User: The target is a stress responsive protein from Bacillota.

Target sequence: MIKHIVMWNIKEELDLNRTRQTLKEKLEALMNTVESLKEISVGFNYNTSEAKRDIVLITSFSDKAGLDAYIIHPAHIEVGEYVRQVTQDRVVVDYEY

Starting antibody Fv, numbered sequentially along each chain: VH: QVQLVQSGAEVKKPGASVKVSCKAFGYTFENSLIHWVRQAPGQGLEWVGWIIPRYDYTNYAQKFQGRVTMTRDTSISTAYMELSRLRSDDTAVYYCARALNYDLAADIWGQGTMVTVSS VL: DIQMTQSPSSVSASVGDRVTIACRASESIDDFLNWYQQRPGKAPQLLIYAADNLESGVPSRFSGSGSGTDFTLTINSLQPEDFATYYCQQTFSYYRTFGGGTKLEIK

Co-folded model of the target and the binder:
Amino acid sequence: MIKHIVMWNIKEELDLNRTRQTLKEKLEALMNTVESLKEISVGFNYNTSEAKRDIVLITSFSDKAGLDAYIIHPAHIEVGEYVRQVTQDRVVVDYEY
Amino acid sequence: QVQLVQSGAEVKKPGASVKVSCKAFGYTFENSLIHWVRQAPGQGLEWVGWIIPRYDYTNYAQKFQGRVTMTRDTSISTAYMELSRLRSDDTAVYYCARALNYDLAADIWGQGTMVTVSS
Amino acid sequence: DIQMTQSPSSVSASVGDRVTIACRASESIDDFLNWYQQRPGKAPQLLIYAADNLESGVPSRFSGSGSGTDFTLTINSLQPEDFATYYCQQTFSYYRTFGGGTKLEIK
Repeated sequence: MIKHIVMWNIKEELDLNRTRQTLKEKLEALMNTVESLKEISVGFNYNTSEAKRDIVLITSFSDKAGLDAYIIHPAHIEVGEYVRQVTQDRVVVDYEY
Repeated sequence: QVQLVQSGAEVKKPGASVKVSCKAFGYTFENSLIHWVRQAPGQGLEWVGWIIPRYDYTNYAQKFQGRVTMTRDTSISTAYMELSRLRSDDTAVYYCARALNYDLAADIWGQGTMVTVSS
Repeated sequence: DIQMTQSPSSVSASVGDRVTIACRASESIDDFLNWYQQRPGKAPQLLIYAADNLESGVPSRFSGSGSGTDFTLTINSLQPEDFATYYCQQTFSYYRTFGGGTKLEIK
């Protein structure tokens, strides 16, 4: 099993709450179209520390091939365009469990 | 071994078309994205576009819209790039390159195919 | 399209030197930047992805830094095999663009 976890900040000029809600809707909808995606969850950070990120994506896959298929899926690519327009400070952790 | 093997050099006249092939070995072809990148003699790298073989999903640089077509045959793990209405400034080495990571970085490159367009 | 500007266009250095190559994007690309090495007559090879992540098998003398619009590739203790042309590439847009390249020559 593979976890793919991504965190971002929302761009400062954008409305934090509306933008995070739109991201959650677009990202979680990938469950309906990406066959290799086993679990997806988007969380909003309630903490305001300097080390924070505003939003987290948590996804799971059966294996690395499933993650690779998710990355190149046209639906993920199209959501990724929106993500890049509204976010910054991306960090990623991939791990096996 | 993971590798990409391209078709041989081609000499074409202006106005013709060329189709370059790129055969994948050592990995699941359908689970990757294939970039096409060209390099004119003595010049830098120029991105032409990419194809996602599993979905037959393409994205072309604006400069090549209407002249380039990228296709694949998943049964033989092969990608193709066809460039039409050739002109002398299309003379270049054409590379295919695989991407598997989340940034779609080109981690494995073919050996390149020289396409010469001359009258 | 996002324009990528590399400087210098060429640099001469000696084996053992520290070399720094700069790349500037026309707009913020966060950390969506790759570095490639191309030795004469060879296909390009990926060195660094996402600004500062070393590709597997790349020597630790290579490092990348930067975020936003300004990025740097650093080669510590230059080796003879590092004699090549280096390209940055933005991956922020699905319409990829490369920098113009920096040719590294050994004195």

Model: Every structure and effect described here comes from computational prediction rather than measurement.

User: VH I52 rests against target I72. Up, down or flat: predicted binding after VH I52->W?

Model: Sharply down. No reliable binding arrangement emerges, perhaps because tryptophan is too bulky here.

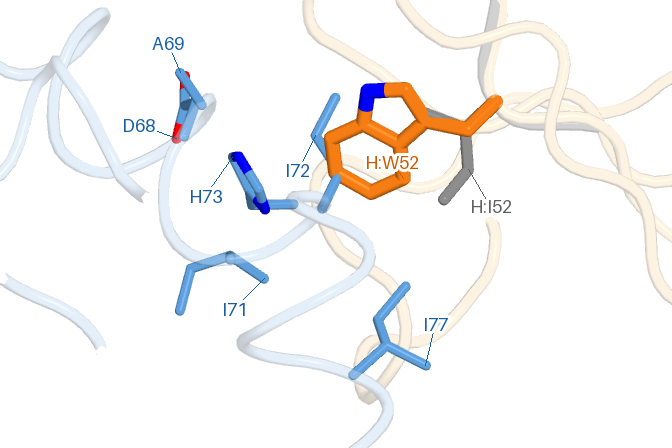
VH I52->W overlaid on the earlier pose near target I72 and I77, with the old side chain gray, the new orange and target residues blue. These views use one predicted model apiece and draw its polar contacts as dashes; a bond that most other predictions lack is treated as absent in the text.

User: VH Y57 touches target P74 and hydrogen-bonds to E78; VL Y94 contacts target I77, E81 and R84. Does VH Y57->E with VL Y94->F tend to improve or spoil binding?

Model: It tends to spoil predicted binding. VH E57 keeps only target P74, while VL F94 loses hydrogen bonds to target R84 and the I77 backbone. The missing VL hydroxyl may matter, though neither replacement is isolated.

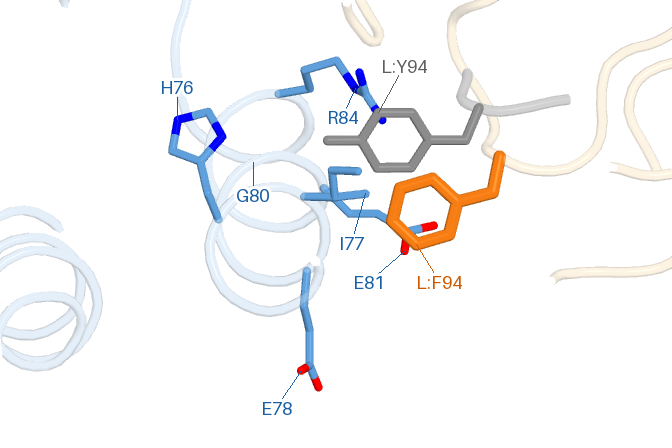
VL Y94->F beside target I77, E81 and R84.

User: VH A99 has no consistent contact, and VL F32 lies against target R84 and R90. Where does VH A99->G with VL F32->L stand relative to the template, the best design so far?

Model: About level in predicted binding, so the template stays. The glycine makes no lasting contact, and the leucine keeps only target R84, suggesting the ring is dispensable in this setting.

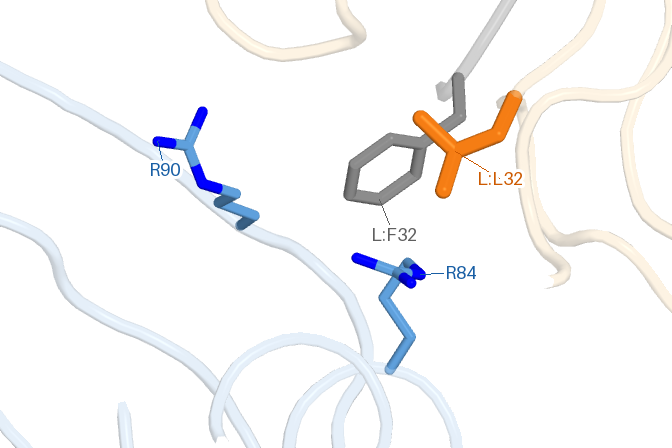
VL F32->L beside target R84 and R90.

User: VH N101 grazes target I71; VL D30 hydrogen-bonds to the backbone of target D89, despite their like charges. Up, down or flat after VH N101->W with VL D30->K?

Model: Predicted binding is far down. The mutant has no dependable pose, so contacts cannot show which replacement is responsible.

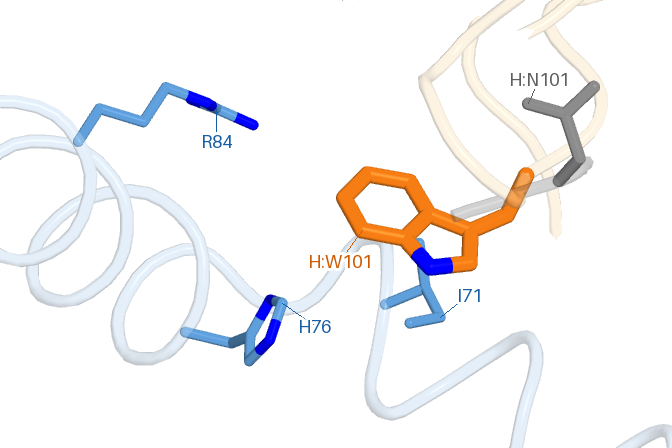
VH N101->W overlaid on the earlier pose near target I71, H76 and R84.

User: VL F92 leans on target R84. Does VL F92->H improve or spoil binding?

Model: It improves predicted binding, and this mutant becomes the template. Histidine keeps the packing and adds backbone-mediated hydrogen bonds with target R84, which probably explains the gain.

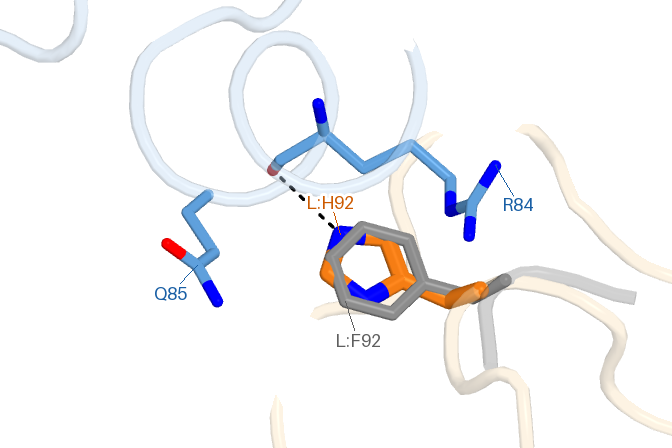
VL F92->H beside target R84 and Q85.

User: Where does VH I52->V, at the contact with target I72, stand against the template?

Model: Behind in predicted binding. Valine still reaches target I72, but VH Y102 loses its packing against target H4, I71 and V92. The shorter side chain may shift how the antibody sits.

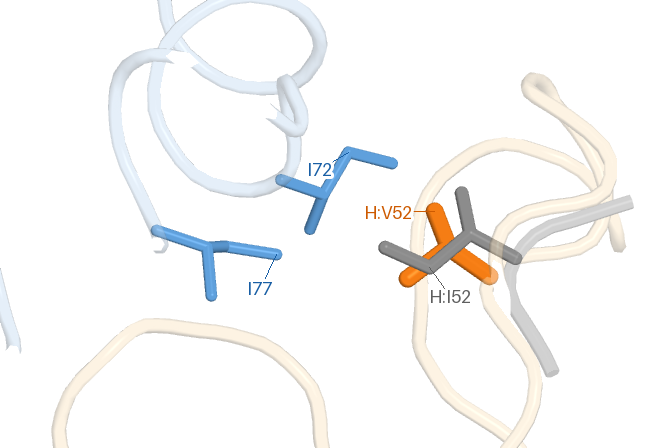
VH I52->V beside target I72 and I77.

User: VH L100 and VH N101 skim target D68 and I71, respectively. VH Y102 contacts target H4, I71, V92 and D94, and VL F32 meets target R84 and R90. Up, down or flat after VH L100->S, N101->G and Y102->E with VL F32->Y?

Model: Predicted binding is up, and all four enter the template. The serine has no stable contact, the glycine and glutamate touch only lightly, and VL Y32 keeps both arginines. An acid near target R90 may help, but no replacement earns individual credit.

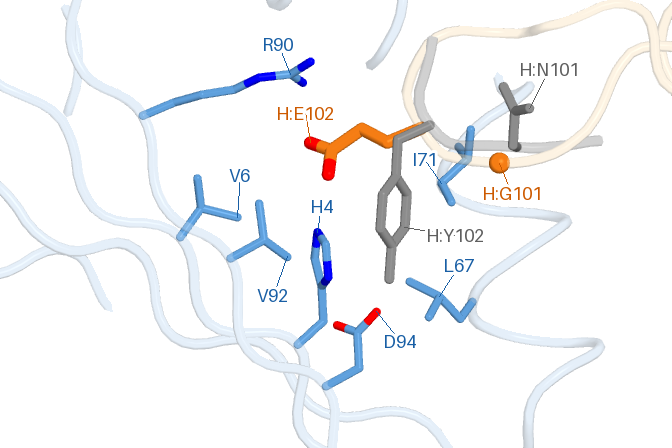
VH Y102->E and N101->G near target H4, I71 and R90.

User: VH Y57 contacts target P74 and E78, while VH L104 brushes target I71, I72 and I77. Does VH Y57->L with VH L104->Y improve or spoil binding?

Model: It improves modelled binding, and both carry forward. VH L57 keeps target P74; VH Y104 packs against target I71 and hydrogen-bonds to its backbone. VH E102 gains hydrogen bonds to target H4 and R84, and VH D103 a salt bridge to target R84, suggesting a better-seated CDR-H3 loop.

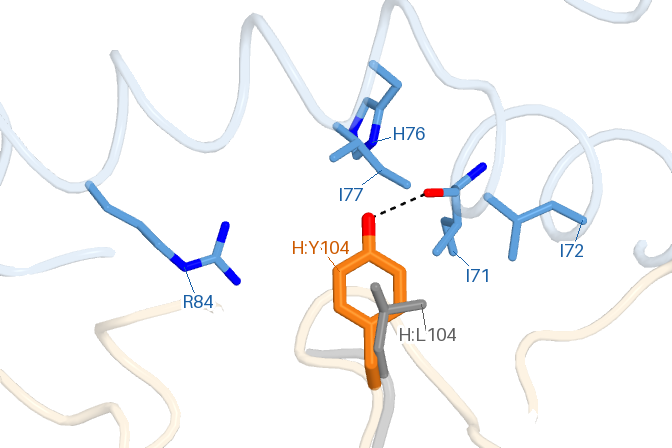
VH L104->Y beside target I71, I72 and I77.

User: VH S32 grazes target I72, VH E102 bonds to target H4 and R84, VH Y104 holds target I71, and VL Y94 spans target I77, E81 and R84. Where does VH S32->G, E102->Y and Y104->W with VL Y94->Q stand?

Model: Behind the template, as predicted binding falls. The new rings pack against target I71 and nearby residues, but VL Q94 merely brushes target E81, and the salt bridge to target R84 disappears. These losses may outweigh the added packing.

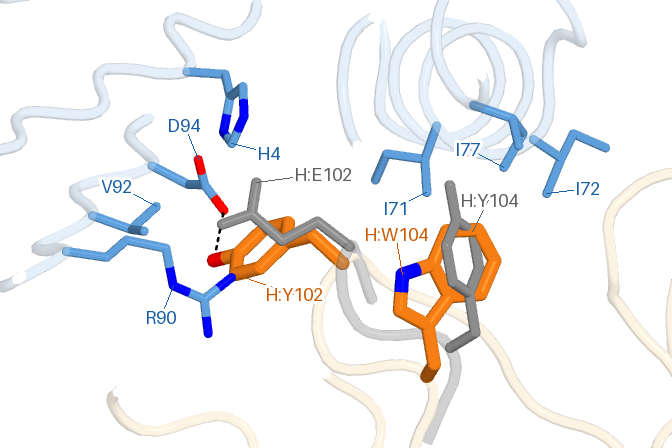
VH E102->Y and Y104->W near target H4, I71 and V92.

User: The VL T91 backbone bonds to target R84, which VL Y94 also holds. Up, down or flat after VL T91->Q with VL Y94->I?

Model: Down, by prediction. Glutamine adds a hydrogen bond to target R84, but isoleucine retains only packing against target E81. Losing tyrosine's reach and hydrogen bonds is a plausible cause.

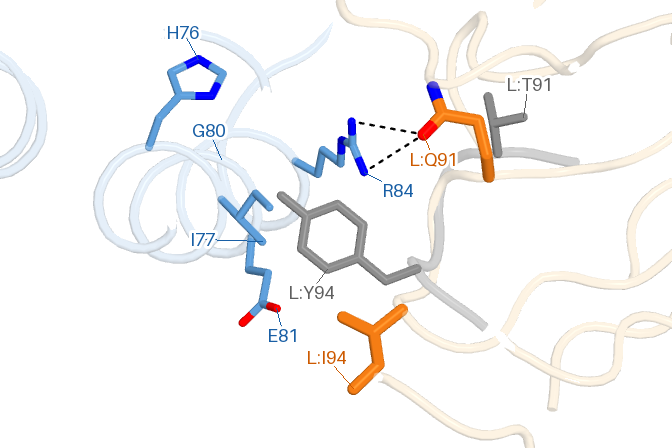
VL Y94->I and T91->Q near target I77, E81 and R84.

User: VH Y104 grips target I71, and VL A50 just reaches target R90. Does VH Y104->V with VL A50->W improve or spoil binding?

Model: It badly spoils predicted binding. Tryptophan lies against target R90, but VH D103 loses its salt bridge there, and valine makes no lasting contact. Crowding and a vacated contact could both contribute.

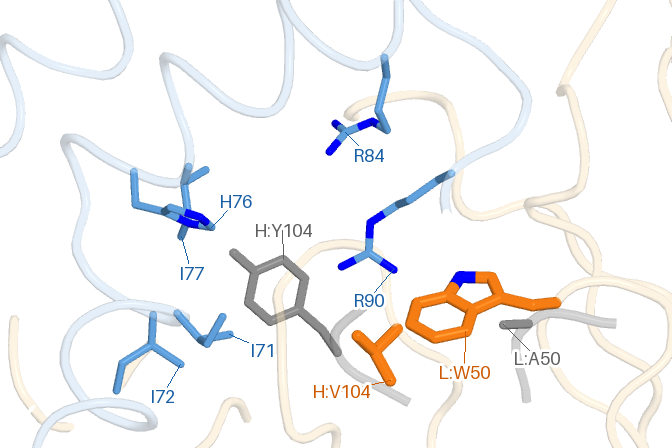
VH Y104->V and VL A50->W near target I71 and R90.

User: VH L33 skims target I72, VL D30 meets target Q88 and D89, and VL Y32 and VL Y94 both touch target R84. Where does VH L33->F with VL D30->H, Y32->L and Y94->Q stand?

Model: Far behind in predicted binding. Phenylalanine packs against target I72, histidine bonds to target T87 and glutamine to target E81, but leucine loses steady contact. Removing both tyrosines around target R84 probably costs more than these contacts repay.

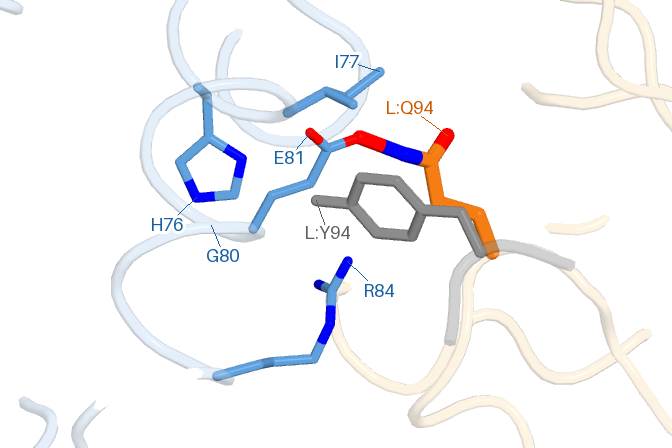
VL Y94->Q beside target I77, E81 and R84.

User: VL Y32 rests on target R84 and R90. Up, down or flat after VL Y32->F alone?

Model: Predicted binding is steeply down. The ring still meets both arginines, yet VH E102 and VH D103 lose their bonds to target R84. The hydroxyl may help organize this template's polar network, although it shows no direct bond to the target.

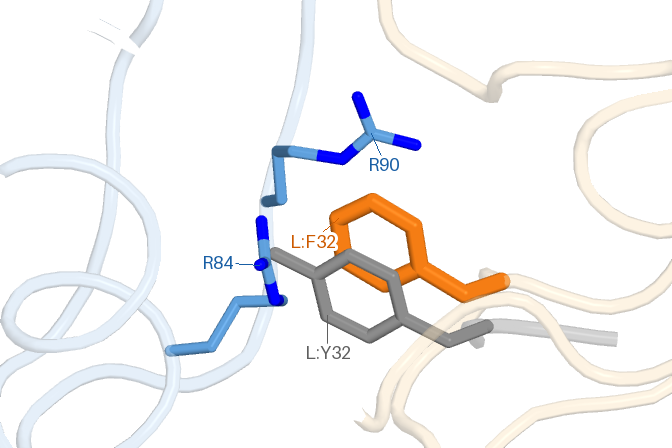
VL Y32->F beside target R84 and R90.

User: VH Y55 covers target H73 and P74; VH E102 contacts target H4, I71 and R84. Does VH Y55->A with VH E102->T improve or spoil binding?

Model: It greatly spoils modelled binding. Alanine keeps only target P74, and threonine only target I71. Lost ring packing and lost polar bonds may both count.

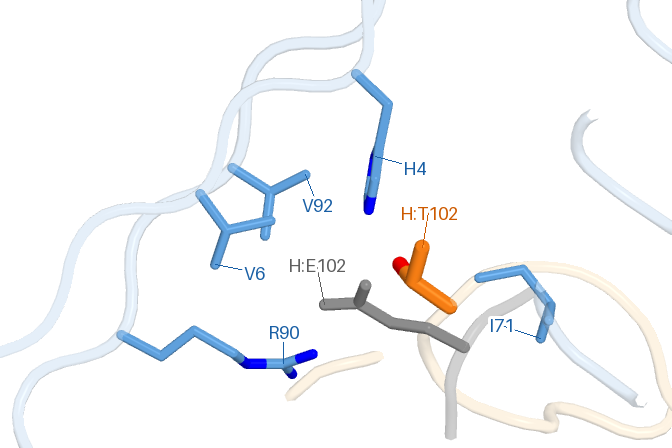
VH E102->T near target H4, I71 and R90.

User: VH L57 touches target P74, while VH E102, VL Y32 and VL H92 all engage target R84. Where does VH L57->Y and E102->Y with VL Y32->L and H92->F stand?

Model: Far behind the template in predicted binding. All four new residues touch the target, but VH D103 loses its salt bridges to target R84 and R90. Packing apparently cannot substitute for that charge pairing.

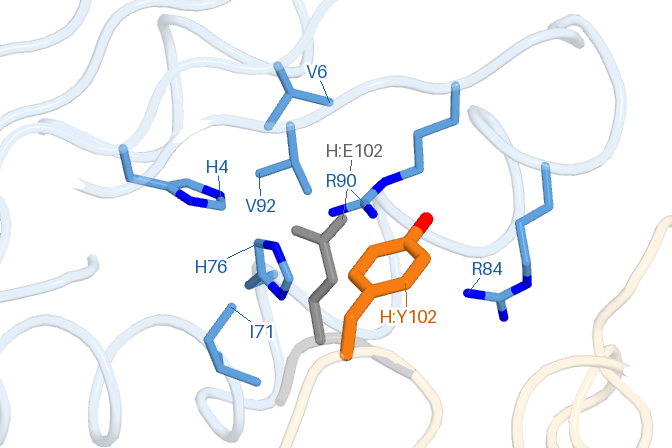
VH E102->Y near target H4, R84 and R90.

User: Which design comes out best overall?

Model: The template carrying VH Y57->L, L100->S, N101->G, Y102->E and L104->Y with VL F32->Y and F92->H. It is predicted to bind far better than the start.

Its sequence: VH: QVQLVQSGAEVKKPGASVKVSCKAFGYTFENSLIHWVRQAPGQGLEWVGWIIPRYDLTNYAQKFQGRVTMTRDTSISTAYMELSRLRSDDTAVYYCARASGEDYAADIWGQGTMVTVSS VL: DIQMTQSPSSVSASVGDRVTIACRASESIDDYLNWYQQRPGKAPQLLIYAADNLESGVPSRFSGSGSGTDFTLTINSLQPEDFATYYCQQTHSYYRTFGGGTKLEIK

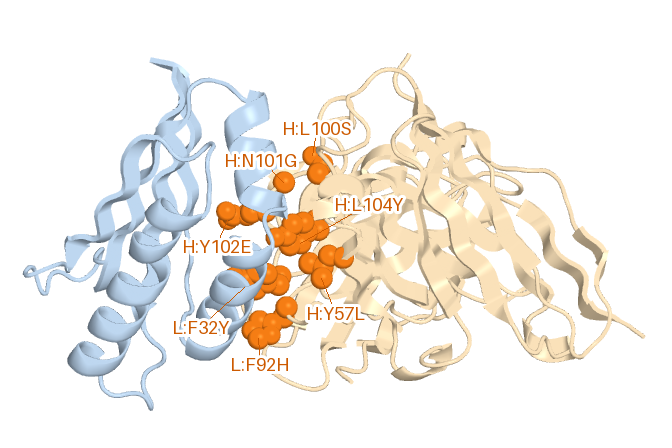
The final complex, with the target pale blue, the antibody pale orange and changed side chains as orange spheres.

User: What does this target want from a binder?

Model: The predictions favor acids and polar aromatics around target R84 and R90: aspartates at VH 103 and VL 31, glutamate at VH 102, tyrosines at VL 32 and VL 94, and histidine at VL 92. Along target I71 to I77, they favor isoleucine at VH 52, leucine at VH 57, and tyrosines at VH 55 and VH 104. Single replacements support only VH I52, VL Y32 and VL H92; the rest is inferred from contacts and combined mutants.

They disfavor enlarging or shortening VH I52, removing the hydroxyls of those VL tyrosines, and gaining packing at the expense of salt bridges to the target's arginines.